Fitting a helical minibinder to a ParB-like nuclease domain protein

A protein surface that mixes aromatic and aliphatic side chains with acids and amides poses a double problem. A binder has to cover the oily groups while giving the polar ones either a partner or access to water. The target here, a ParB-like nuclease domain protein from Samistivirus, presented such a surface, mostly on helices, to an 84-residue minibinder.

Target sequence: MAKVSVAKLIESAIFNDAEAKGHTTWQMLEEKFDDLFIGNPTFLESIQADGIQTPIMYQPDENKVYEGHHRILCAWLLNIEDIEYTTEWYVQFDEAEICLFE

Starting binder sequence: MTAEEKLAKMSKAELRKHIEKLKRILALMQKMRAQDIAEAERLIAAGKTGSPEYKETMNRIRFQKGGIEKIKNKIELKKEFLAQ

The two are predicted to dock like this:
């Protein structure tokens, strides 16, 4: 079970959505925060209560996050130090669909 | 559809429900920010303002301030529509 520091991801990781838009990590985090207000305002509370149930998609050799941006934001805001990750792609997503939903 | 158009179509019951959700999230964000401010004060007292921990904590405090402002503004807008 692989884990990575949330603070380290915020500081230095490439986020695929931000990279595609030419946005900073800060801009990406603000966009995901806005999503939580509009789309799912209780998501932060569910993370606080239940923890993170699904590992993020993160490639350490690229230092690049492909899925789990909202989970990373919530972990950061809740002072959760580490987050579980997988290098395996989720069966239900392709890269283009992941970008559309982030 | 604009935010204003969407709000005009909501029932008063829906507006109240959304306001209560936002108030819960606001309270949680304010609590987490207060904890981070207390942590920042401890790091200042320890002479650690150049540390990565301090930079991380201050970045989170700054982000939370912006988020809290957004939540407050959305609550007030919904209250205006509720009062009509």

All structures and changes in binding described here were computed, and none was measured. Each trial was made on the best design so far and compared with it, and mutations always refer to the binder.

The first trial, K70H in helix 3, was predicted to weaken binding greatly. The lysine had lain against target F33 and formed a salt bridge with target D34, whereas histidine kept only a hydrogen bond to D34. A shorter, mostly uncharged side chain was probably a poor partner for the acid, and a new contact between binder M32 and target L77 did not compensate.

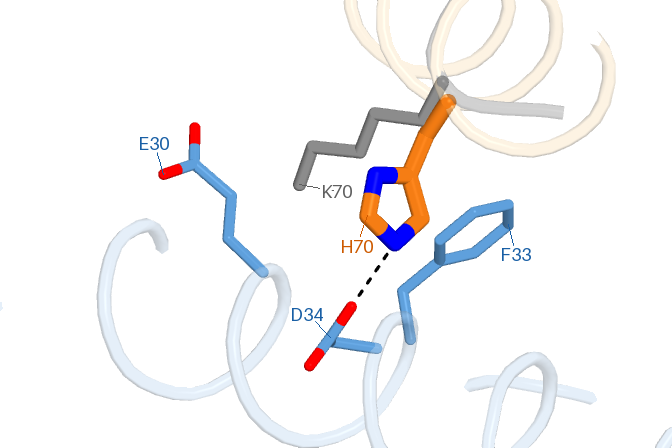
K70H beside target E30, F33 and D34, with the old side chain in gray, the new one in orange and target residues in blue. In every panel, a dashed line is a polar contact in that particular model; the discussion ignores those that don't recur across predictions.

L28R, in helix 2, gave a far poorer predicted binder. Leucine had nestled among target L44, Q48 and L78, but arginine retained only L78, and binder I25 lost touch with target E45. This largely oily patch seemed ill suited to a charged group that is costly to take out of water.

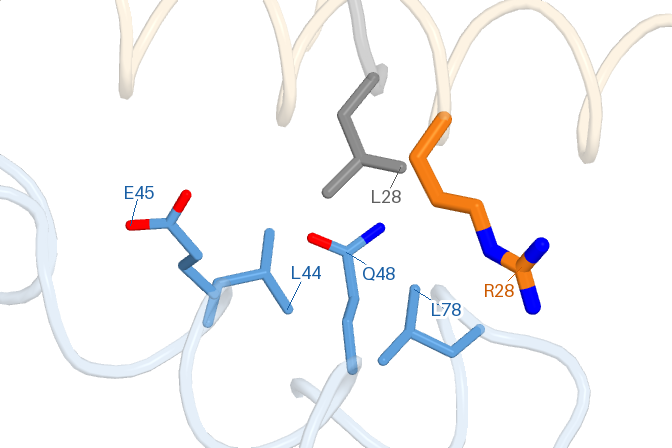
L28R with target L44, E45, Q48 and L78.

E56D, in helix 3, was predicted to be strongly beneficial. Glutamate had rested against target A7 and W76 and hydrogen-bonded to W76. Aspartate, one carbon shorter, gave up the packing but kept the hydrogen bond, while binder R60 gained contact with target L77. The shorter acid may have held that bond at a smaller cost in flexibility, though the contacts only partly explained so large a gain. E56D was carried forward.

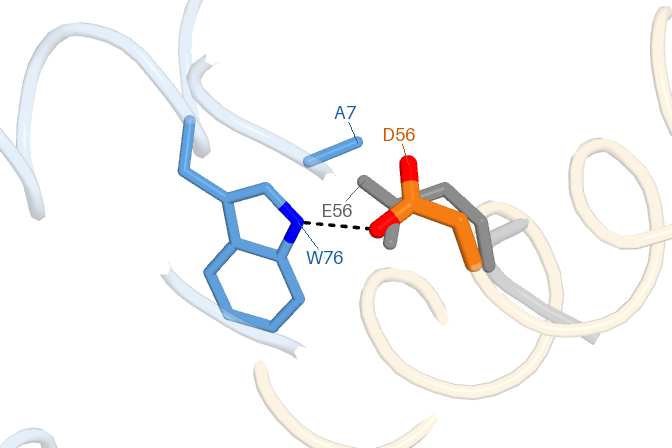
E56D with target A7 and W76.

K21E+M32L, both in helix 2, outperformed the best design so far in silico. Binder position 21 touched target T42 before and after its charge was reversed. At position 32, methionine had met target L78 and N79, while leucine met only L78. A less flexible hydrophobic side chain may have suited that spot, but neither mutation was tested alone, so the credit could not be assigned. Both were kept.

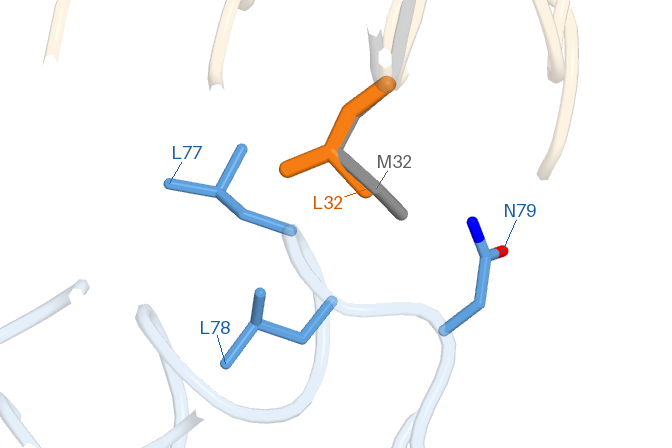
M32L with target L77, L78 and N79.

F63S, in helix 3, was predicted to be severely deleterious. The phenylalanine ring had sat in a pocket lined by target W26, L29, E30, F33, L73, W76 and L77. With serine, the binder could not be placed reliably on the target, so there were no new contacts to interpret. A small polar side chain presumably left this mostly hydrophobic pocket unfilled.

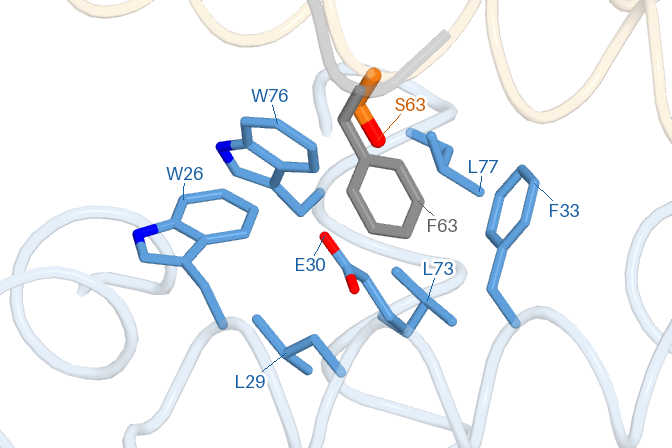
F63S among target W26, L29, E30, F33, L73, W76 and L77.

K74N, further along helix 3, was predicted to be neutral and was not kept. Lysine had leaned on target F37, which asparagine only grazed. Elsewhere, binder E21 gained contact with target P41 and binder M29 lost target L44, shifts that apparently cancelled or mattered little.

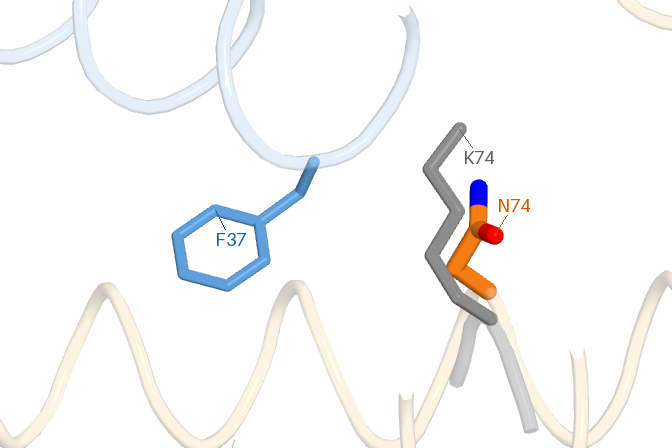
K74N next to target F37.

E69Q, also in helix 3, left predicted binding about the same and was set aside. Neither the acid nor the amide made lasting contact with the target, which probably explained why removing the charge had so little effect.

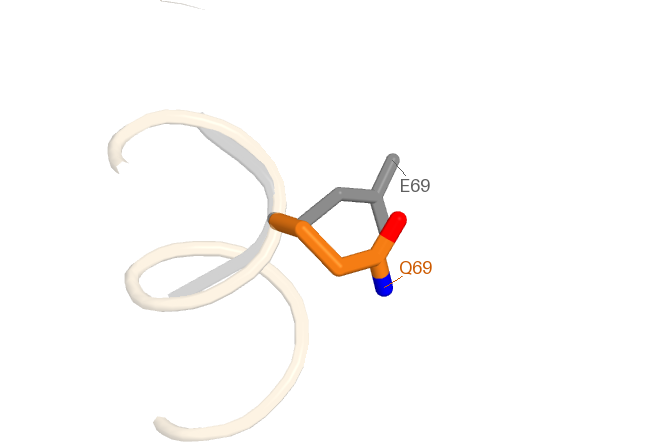
E69Q, with no target residue close enough to be drawn.

I71V, in the same helix, performed on a par with the best design so far in silico. Valine, though one carbon smaller, still reached target F33 and F37, while binder M29 lost contact with target L44. Either branched hydrophobic residue seemed adequate against these rings, and isoleucine stayed.

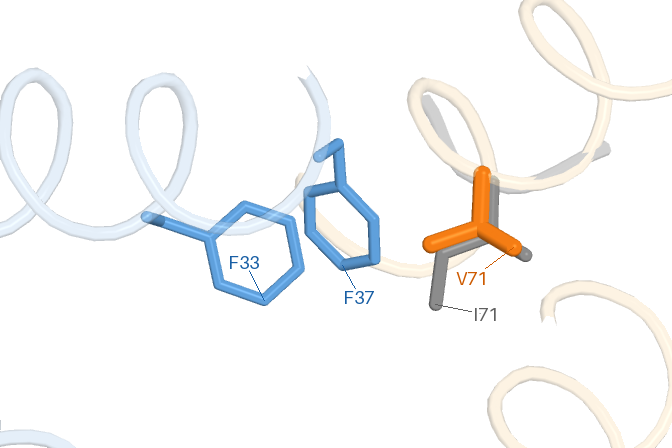
I71V with target F33 and F37.

D56M+R60N, on neighbouring turns of helix 3, underperformed by a wide margin in silico. Binder D56 had hydrogen-bonded to target W76, and binder R60 had stretched across target W76 and L77 and hydrogen-bonded to target N79. No dependable bound arrangement emerged for the double mutant. Methionine lacks the acid's hydrogen-bonding oxygens and asparagine lacks arginine's reach, so either change, or both, could have caused the loss.

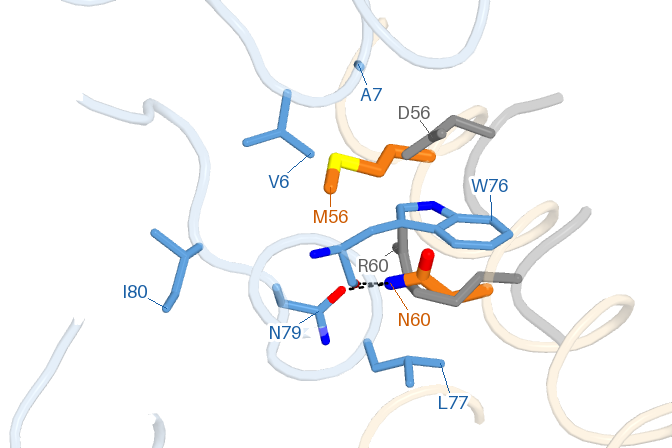
D56M+R60N with target V6, A7, W76, L77, N79 and I80.

R33Y+N59D made no appreciable difference to predicted binding and was not retained. Binder position 33, in helix 2, had no stable partner on the target as either arginine or tyrosine. Position 59, in helix 3, only brushed target W26 and W76 as either amide or acid. Both seemed too peripheral for these changes to register.

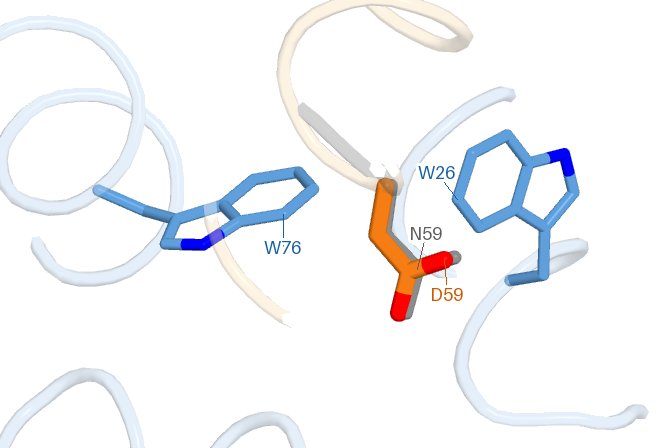
N59D near target W26 and W76.

I25L+L32V, in helix 2, was predicted to be neutral. Binder position 25 exchanged target P41 and E45 for the more hydrophobic F37 and L44, while valine at 32 drew back from target L78, only skimming it and L77. New contacts also joined binder E21, L28 and K70 to target P41, E45 and F37, respectively. A gain at one position may have offset a loss at the other, but the pair could not establish that, and neither was kept.

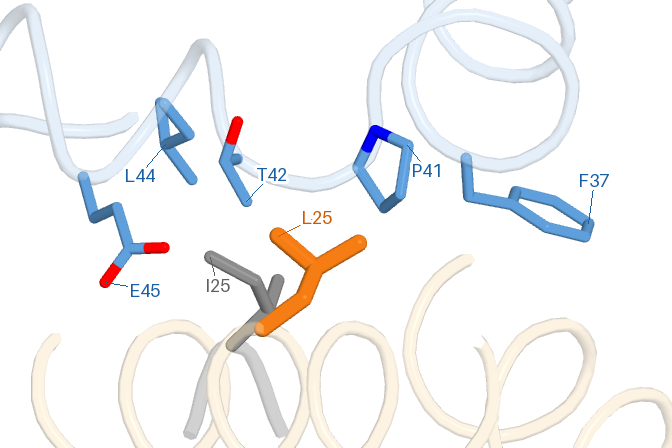
I25L with target F37, P41, T42, L44 and E45.

G50D, in a binder loop, gave neither a better nor a poorer predicted binder. Neither residue engaged the target consistently, and the loop apparently tolerated an added side chain and charge. Glycine remained.

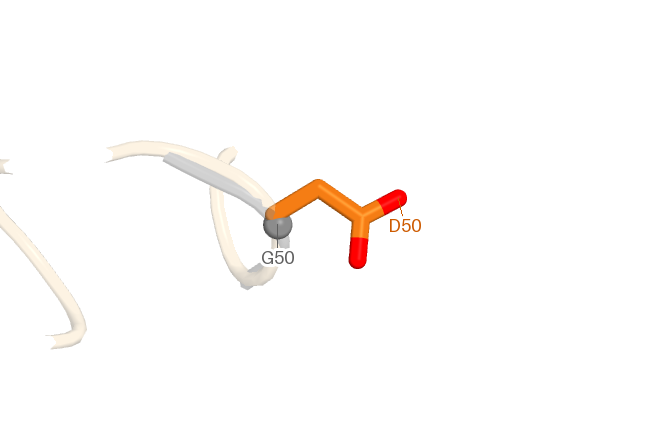
G50D, with no target residue near enough to be shown.

I25S+F63T, spanning helices 2 and 3, was predicted to weaken binding sharply. Serine touched target F37 and P41 and hydrogen-bonded to the P41 backbone, but threonine reached only target F33 and W76 in the pocket that phenylalanine had filled. Binder K70 and I71 both lost target F33, and binder M29 traded target L44 for F37. Added contacts from binder L28 to target E45 and from binder N59 to target W76 did not make up the difference. Given the F63S result, the missing ring was the likelier cause, although serine may have contributed.

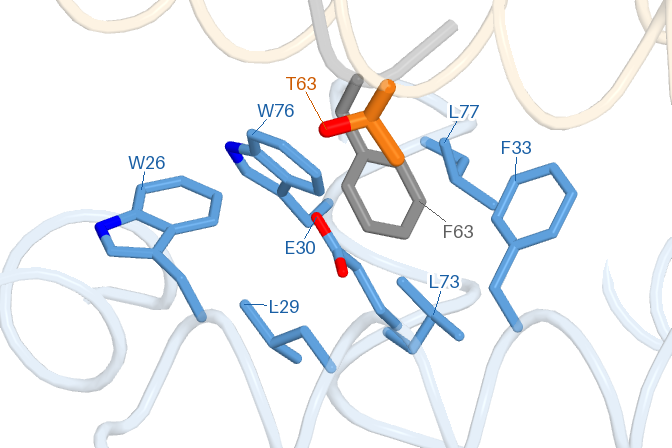
F63T among target W26, L29, E30, F33, L73, W76 and L77.

With K6A, in helix 1, predicted binding was essentially unchanged. Lysine had made only glancing contact with target I38, and alanine made none that persisted, suggesting that this contact contributed little. The mutation was not kept.

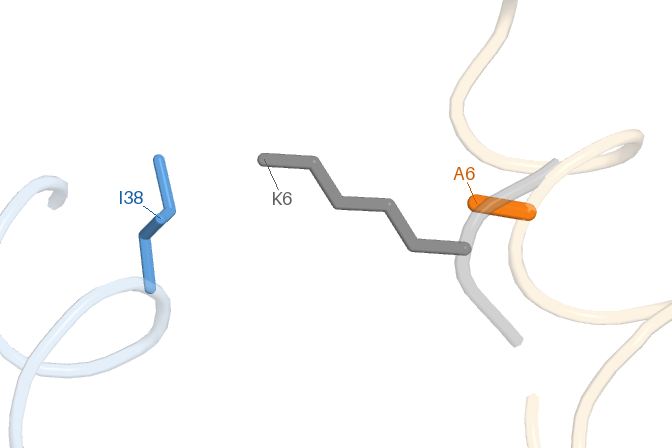
K6A near target I38.

I25F, in helix 2, was predicted to strengthen binding. Isoleucine had touched target P41 and E45, whereas phenylalanine spread across target F33, L36, F37, P41 and L44. Binder E21 and L22 also gained target P41, and binder L28 gained target E45, although binder K70 lost target F33. The ring probably filled a hydrophobic hollow that leucine and serine, each tried alongside another mutation, had reached only in part. I25F was carried forward.

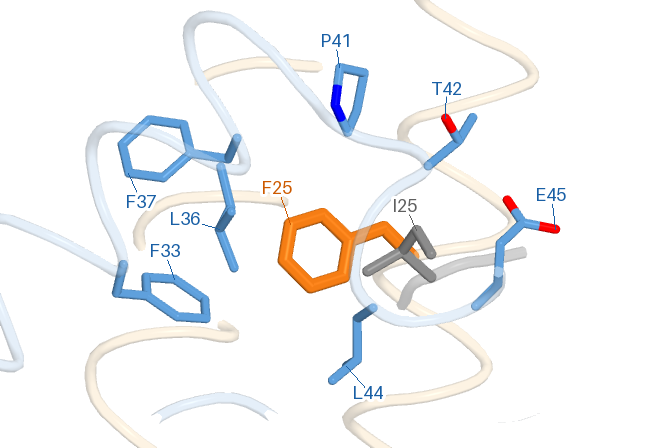
I25F with target F33, L36, F37, P41, T42, L44 and E45.

K74N, tried again with binder F25 in place, was predicted to be neutral. This time asparagine rested against target F37 just as lysine had. The similar outcome in both settings suggested that this helix 3 position did not depend on lysine's charge or length. Lysine stayed.

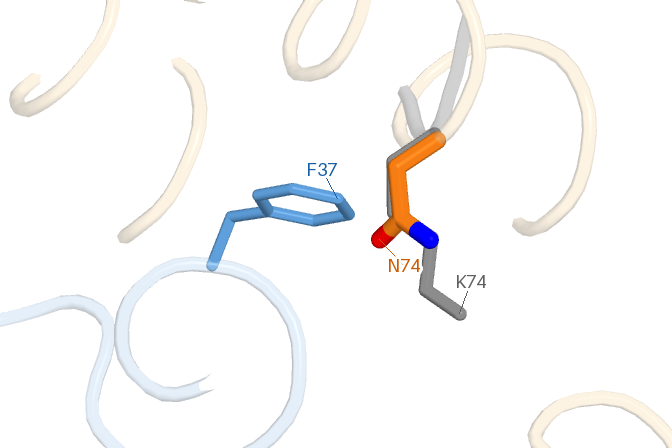
K74N with target F37.

The best design overall carried K21E+I25F+M32L+E56D. It was a far better predicted binder than the starting design, and its interface was modelled with confidence.

Final binder sequence: MTAEEKLAKMSKAELRKHIEELKRFLALMQKLRAQDIAEAERLIAAGKTGSPEYKDTMNRIRFQKGGIEKIKNKIELKKEFLAQ

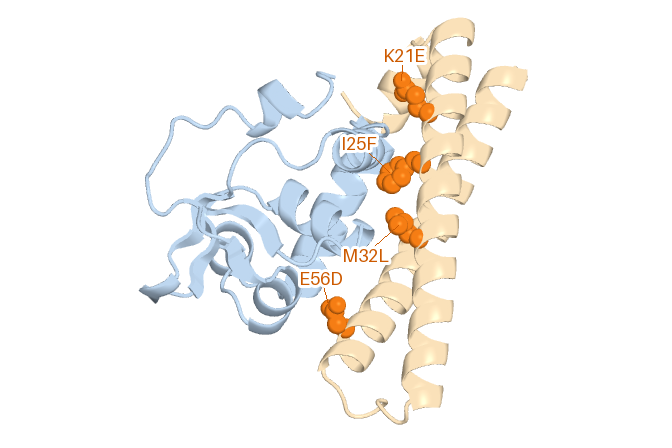
The final complex, with the target in pale blue, the binder in pale orange and the side chains that differ from the start as orange spheres.

Taken together, the predictions favored a binder that used helices 2 and 3 to set aromatic rings into the target's hydrophobic surface. Binder F63 filled the pocket around target W26, F33 and W76, and binder F25 covered the patch around target L36, F37 and L44. Aliphatic side chains completed the core, with binder L28 against target L44, M29 against target F33, L44 and L77, and isoleucine or valine at 71 against target F33. Leucine at 32, against target L78, was favored together with K21E.

Around that core, the predictions favored polar side chains of suitable length: a short acid at binder position 56 to hydrogen-bond with target W76, and lysine at 70 to pair with target D34. Binder R60 reached target N79, though it was changed only together with position 56. The links from binder R24 to target E45 and from binder D36 to target N79 were present in the starting and final models but went untested.

The changes to avoid, by these predictions, were a small polar residue at binder position 63, arginine at 28, histidine at 70, and the joint loss of D56 and R60. The substitutions tried at binder positions 6, 33, 50, 59, 69 and 74, at the rim of the interface or away from it, did little to predicted binding in either direction.